# Mutating an antibody Fv against trigger factor

Our target is the FKBP-type PPIase domain of Helicobacter pylori trigger factor: DDKLTIDFEGFIDNAPFEGGKAENFNLILGSKQMLEDFEKALLGMQAGEEKEFPLTFPSKYHAEHLAGKEAFFKVKLHQIQAREML

We start from this Fv, with heavy (HC) and light (LC) chains each numbered sequentially: VH: QVQLKQSGPGLVQPSQSLSITCTVSGFSLRNYDIHWVRQSPGKGLEWLGVIGVLGTTTYNTPFTSRLSINKDNSKSQVFFKMNSLQSNDTAIYYCARMEVMRPPAFDYWGQGTLVTVSA VL: DILLTQSPVILSVSPGERVSFSCRASQSVDDDLHWYQQRTNGSPRLLIKYADVLEDGIPSRFSGSGSGTDFTLSINSVESEDIADYYCQQGEDKRYTFGAGTKLELK

Predicted structure:
Amino acid sequence: DDKLTIDFEGFIDNAPFEGGKAENFNLILGSKQMLEDFEKALLGMQAGEEKEFPLTFPSKYHAEHLAGKEAFFKVKLHQIQAREML
Amino acid sequence: QVQLKQSGPGLVQPSQSLSITCTVSGFSLRNYDIHWVRQSPGKGLEWLGVIGVLGTTTYNTPFTSRLSINKDNSKSQVFFKMNSLQSNDTAIYYCARMEVMRPPAFDYWGQGTLVTVSA
Amino acid sequence: DILLTQSPVILSVSPGERVSFSCRASQSVDDDLHWYQQRTNGSPRLLIKYADVLEDGIPSRFSGSGSGTDFTLSINSVESEDIADYYCQQGEDKRYTFGAGTKLELK
Repeated sequence: DDKLTIDFEGFIDNAPFEGGKAENFNLILGSKQMLEDFEKALLGMQAGEEKEFPLTFPSKYHAEHLAGKEAFFKVKLHQIQAREML
Repeated sequence: QVQLKQSGPGLVQPSQSLSITCTVSGFSLRNYDIHWVRQSPGKGLEWLGVIGVLGTTTYNTPFTSRLSINKDNSKSQVFFKMNSLQSNDTAIYYCARMEVMRPPAFDYWGQGTLVTVSA
Repeated sequence: DILLTQSPVILSVSPGERVSFSCRASQSVDDDLHWYQQRTNGSPRLLIKYADVLEDGIPSRFSGSGSGTDFTLSINSVESEDIADYYCQQGEDKRYTFGAGTKLELK
């Protein structure tokens, strides 16, 4: 349930792909905003850390140009915020 | 700050064309799809179509013959054009943003353009 | 197309009451069901995504539940600023559809 603020950029065949880049993107772990394997790759990261990891898109995916594609992501974690009950 | 600002005419003559420009800020059209939705008393909220990050368009079936969506990434603008308007096309027209990496919710909406087709 | 049926058409409540909005889909949409608020003269505002995930900046008095075909939006203590129309939207099918809405008003 933690909120992560990240930059990410995805690559297919060593070239960036459209729709695969964001800066200061807010991701709530467990929110289903990103693929499960994307969220799993971020587990254990500390603020300020950068990580690179592979990710294969599902064959059924709403962005058809990505469906079934093997990608590689570069992520930088800026901030981790714990969930607060208000 | 994410914003979608709409411009275009509010009163349209029958059989004329509607043009609306959606100018976005706070994000890149290279990373988000832009959808168009209209809202009318008779049919409520009705999805019209989308222009994707690659410029590919998909239109809801009833609008395929008269709807055209284009964009200019460098100007941060999306252009909506609908031909052959009739009175039942009177509605508020919205542009709305959807993420590519894991939509399909419309997280930010334009302010809407009220379009009235005179009798 | 996937039909979304919202009920009731109108909810009339007193401030501080708990209210629930129903949205039923004509076929399973898994958790791909989203809720919007629209105040008079305003644009739709995303409240809840994926059935139960609160959008950033939305008050914690709002919550969502459900999966498959039956979904609920709840406000645990209605405030005057919550007077609006509420819509559900499914994203399971690429021909996105919306419910007809439920109007929330104060007695």

All the structures and binding effects here are computed, not measured, and may be mistaken.

## HC R to T at position 30

We begin in CDR-H1, where R30 has no partners we can assign, because the starting design is not reliably placed on the target. For R to T, the predicted change in binding is essentially none. The mutant's placement is also uncertain, so the starting design remains our reference, the best so far.

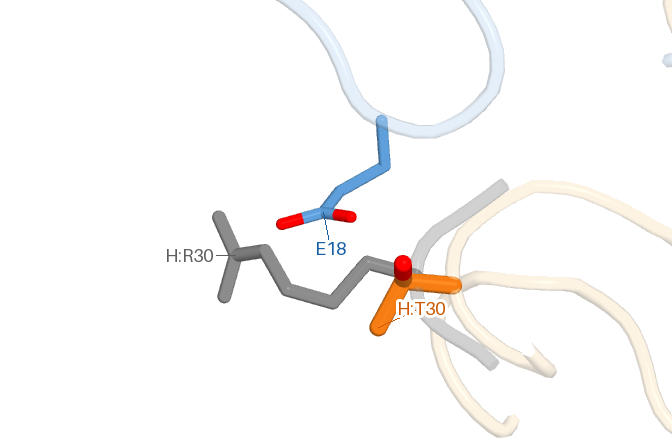
HC R to T at position 30 near target E18, with the old side chain gray, the new one orange and the target blue. Only one of the repeated predictions is pictured each time, with dashes for its possible hydrogen bonds; the text follows the consensus of the predictions, so the two can differ.

## HC E to F at position 99

Still without trustworthy contacts, we exchange a negative charge in CDR-H3 for an aromatic ring. This mutation is expected to raise affinity greatly, and we carry it forward. HC F99 rests against target F25 and M34, and its backbone hydrogen-bonds to target H62. That hydrophobic patch probably suits a ring much better than a carboxylate, which is costly to bury.

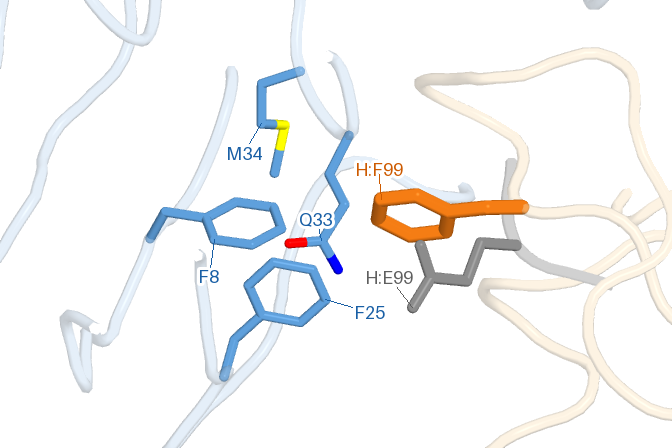
HC E to F at position 99, with target F8, F25, Q33 and M34.

## HC R to K at position 30

HC R30 now forms a salt bridge with target E18 and a backbone hydrogen bond with target G19. With K, predicted binding is about unchanged, and we keep R. The backbone bond survives while the salt bridge goes, suggesting that the charge pair contributes little.

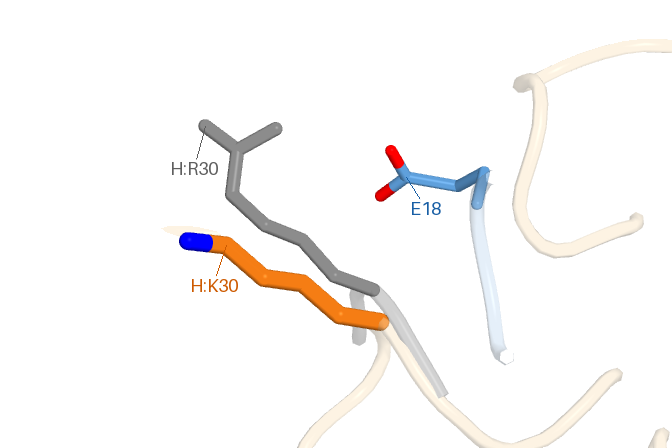
HC R to K at position 30, with target E18.

## HC Y to D at position 32

Nearby in CDR-H1, Y32 has no persistent target contact. With D here, modelled recognition is poorer than in the reference. D gains no partner, HC N31 loses its hydrogen bond to the target K21 backbone, and LC D56 leaves target I28. Perhaps the tyrosine helps position its neighbours.

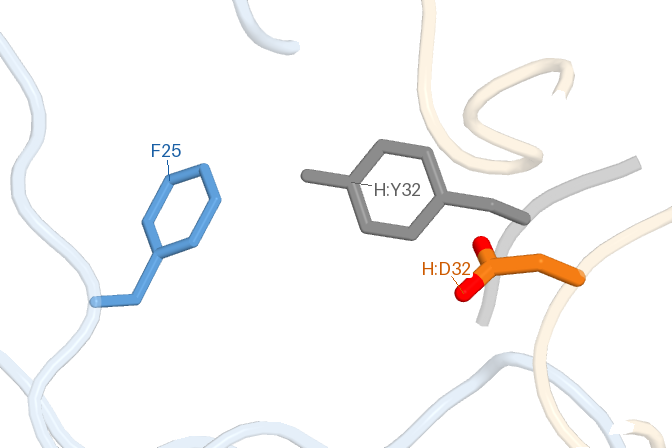
HC Y to D at position 32, with target F25.

## HC P to A at position 104 and F to I at position 106

In CDR-H3, P104 lies against target H62, while F106 has no regular partner. This double mutant is predicted to bind about like the reference, and is not kept. Neither new residue engages the target, but HC P103 now meets target Y61 and H62, which may compensate.

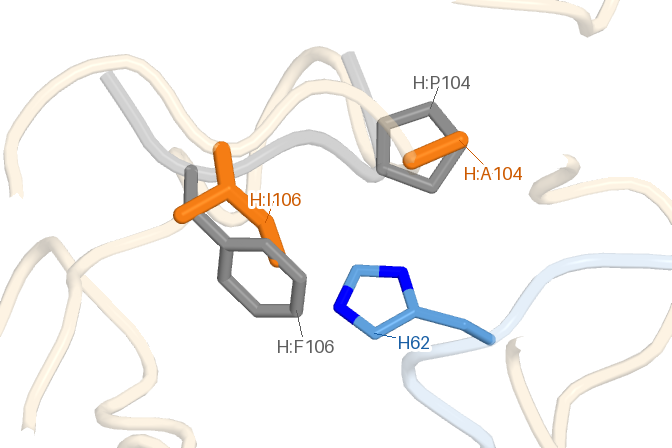
HC P to A at position 104 and F to I at position 106, with target H62.

## HC G to D at position 52

G52, in CDR-H2, makes no lasting target contact. The computed effect of D is an increase in binding, giving us a new reference. D52 makes no lasting contact either; elsewhere, LC K94 reaches target E64 and HC M98 eases off target H62. These contacts do not clearly explain the gain.

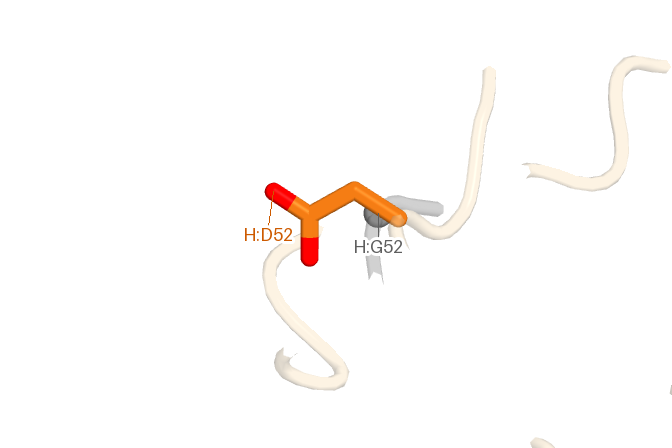
HC G to D at position 52, with no target residue close enough to show.

## LC D to R at position 52

On the other chain, D52 in CDR-L2 just grazes target K32. Reversing its charge is expected to lower affinity. R makes no stable contact, and a positive charge may be unwelcome near that lysine.

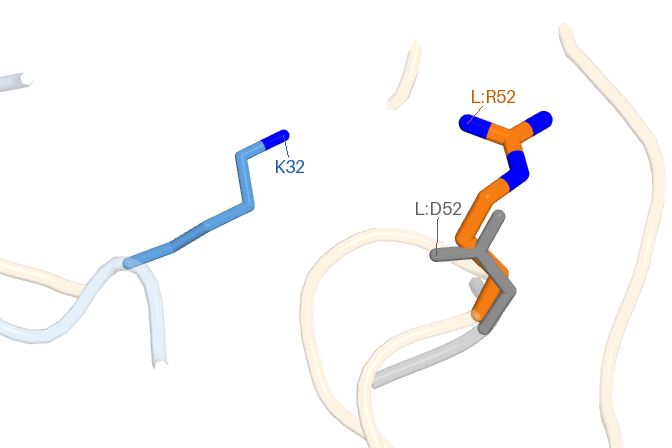
LC D to R at position 52, with target K32.

## HC L to F at position 54

L54, in CDR-H2, sits against target E18 and H65. In the F mutant, predicted binding is impaired. The ring touches the same residues, so the contacts leave the cause open, though leucine's shape may fit better.

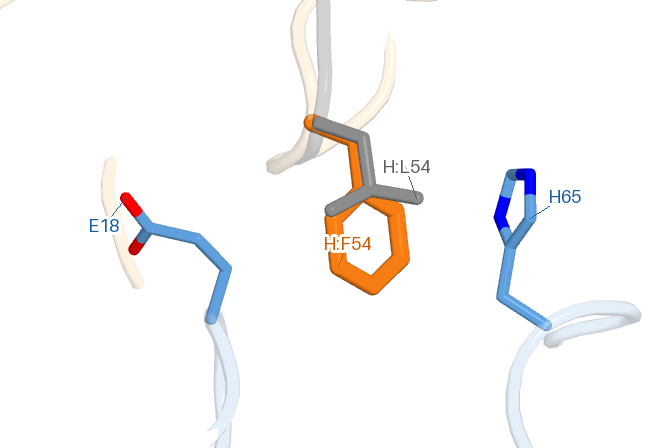
HC L to F at position 54, with target E18 and H65.

## HC M to I at position 101 and P to T at position 104

HC M101 nestles among target M34, F57 and F73, its backbone bonded to target Y61, while HC P104 touches target H62. Modelled recognition by this mutant is far poorer than by the reference. HC I101 trades target F57 for F8, HC T104 disengages, and HC F99 and V100 lose backbone bonds to target H62. The loop probably shifts, but we cannot apportion blame.

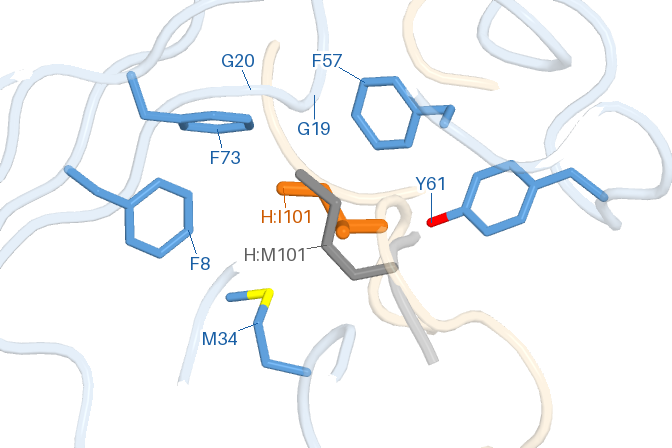
HC M to I at position 101, with target residues including F8, M34, F57, Y61 and F73.

## HC Y to F at position 32 and LC K to R at position 49

HC Y32 now brushes target F25, and LC framework residue K49 touches target S31 and hydrogen-bonds to its backbone. This mutant is predicted to bind more loosely. Both positions lose their contacts, and HC F99 loses target M34 and H62. Either conservative mutation could be unsettling the fit.

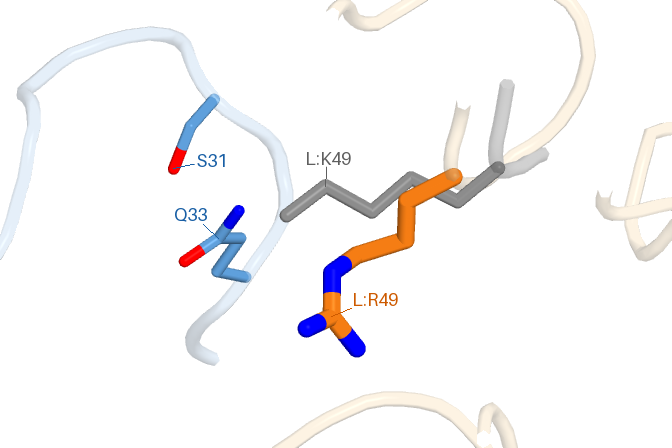
LC K to R at position 49, with target S31 and Q33.

## HC Y to P at position 32 and LC E to L at position 92

Again we replace HC Y32, which skims target F25, this time alongside CDR-L3's E92, which forms a salt bridge with target K60. The computed result is a decrease in binding. Both contacts vanish, as do HC N31's bonds to the target backbone at G19 and K21. Proline may distort CDR-H1, the lost charge pair may matter, or both.

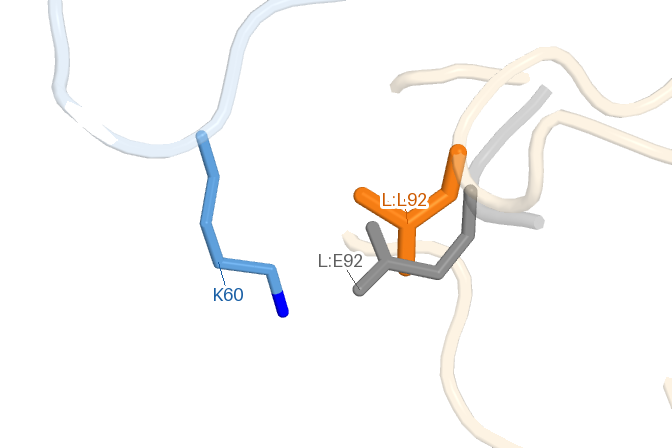
LC E to L at position 92, with target K60.

## HC R to Q at position 102

R102, in CDR-H3, lies along target K32, Q33 and L35, hydrogen-bonding to the target backbone at Q33 and M34. Q is expected to reduce affinity. It moves to target F25, with a backbone bond to target H62, suggesting that a shorter, neutral residue cannot hold the original stretch.

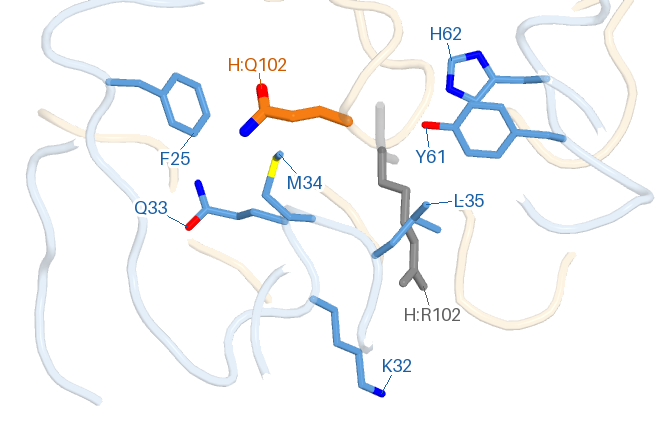
HC R to Q at position 102, with target F25, K32 through L35, Y61 and H62.

## HC F to V at position 99 and R to T at position 102

Here HC F99 touches target F25, Q33 and M34, while HC R102 holds target K32 through L35. Predicted binding for this mutant is severely impaired. HC V99 only brushes target H62, and HC T102 has just target Q33 and a backbone bond to H62. Smaller side chains likely leave this surface underfilled, though their effects cannot be separated.

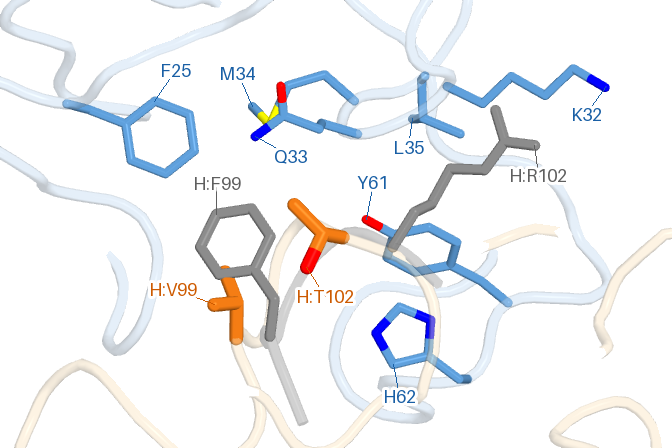
HC F to V at position 99 and R to T at position 102, with target F25, K32 through L35, Y61 and H62.

## HC M to I at position 98 and A to Y at position 105

On the flanks of CDR-H3, M98 lightly touches target H62 and A105 has no consistent partner. Modelled recognition improves over the reference, and we keep both mutations. HC I98 still grazes target H62, and HC Y105 skims target K32 and Q33. Meanwhile, HC M101 gains target F38 and a backbone bond with target L35, though some other loop contacts go. Together, the mutations may reseat the loop.

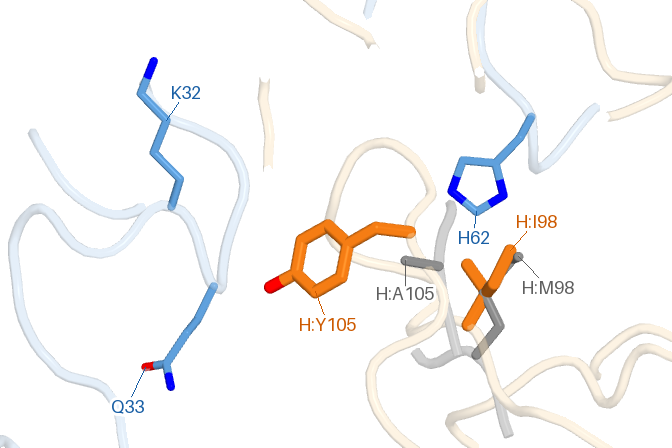
HC M to I at position 98 and A to Y at position 105, with target K32, Q33 and H62.

## HC M to I at position 101

Now we mutate HC M101 alone, in its pocket of target M34, F38, F57 and F73. The I mutant is predicted to bind less tightly. It picks up target F8 but loses F38 and the backbone bond with L35. Flexible, unbranched methionine probably fits this pocket better, consistent with the earlier double mutant.

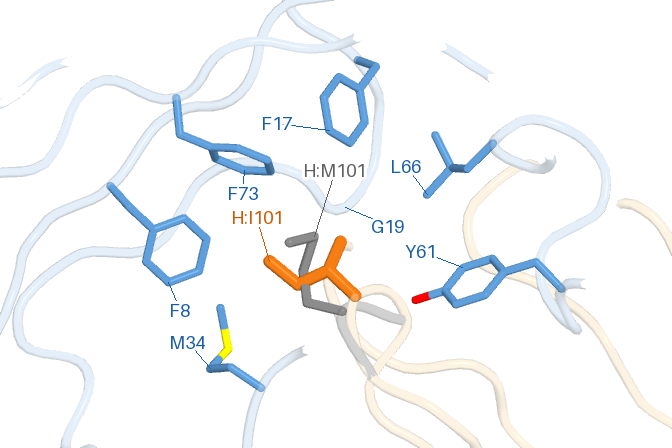
HC M to I at position 101, with target residues including F8, M34, Y61 and F73.

## What this target wants

Our best design carries four HC mutations: G to D at position 52, M to I at position 98, E to F at position 99 and A to Y at position 105. It is predicted to bind far better than the start, with a confidently modelled interface.

Its sequence is: VH: QVQLKQSGPGLVQPSQSLSITCTVSGFSLRNYDIHWVRQSPGKGLEWLGVIDVLGTTTYNTPFTSRLSINKDNSKSQVFFKMNSLQSNDTAIYYCARIFVMRPPYFDYWGQGTLVTVSA VL: DILLTQSPVILSVSPGERVSFSCRASQSVDDDLHWYQQRTNGSPRLLIKYADVLEDGIPSRFSGSGSGTDFTLSINSVESEDIADYYCQQGEDKRYTFGAGTKLELK

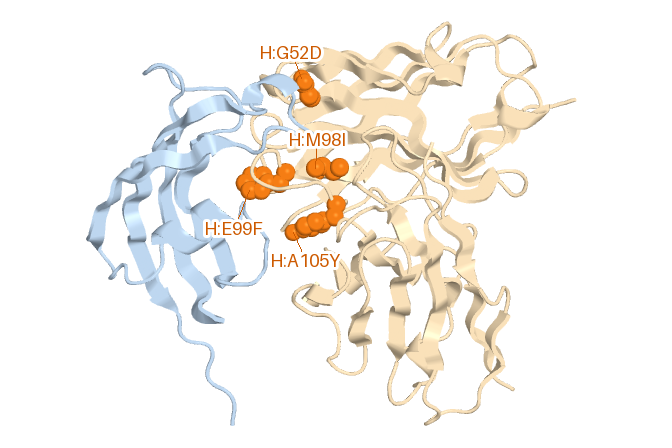
The final complex, with the target pale blue, the binder pale orange and the mutated side chains as orange spheres.

The predictions favor an interface centred on CDR-H3: an aromatic ring at HC 99 against target F25 and M34, methionine at HC 101 in the phenylalanine-rich pocket, and arginine at HC 102 beside target Q33 and M34. They also favor HC D52 and the HC I98 and Y105 pair, which seem to act indirectly.

Around that centre, they favor keeping HC Y32, HC L54 and LC D52. The polar contacts of LC K49 and E92 look worth preserving too, although neither is tested alone, while HC 30 tolerates lysine. What they discourage is shrinking or branching the central CDR-H3 side chains, an acid at HC 99, a bulkier ring at HC 54, and positive charge at LC 52 near target K32.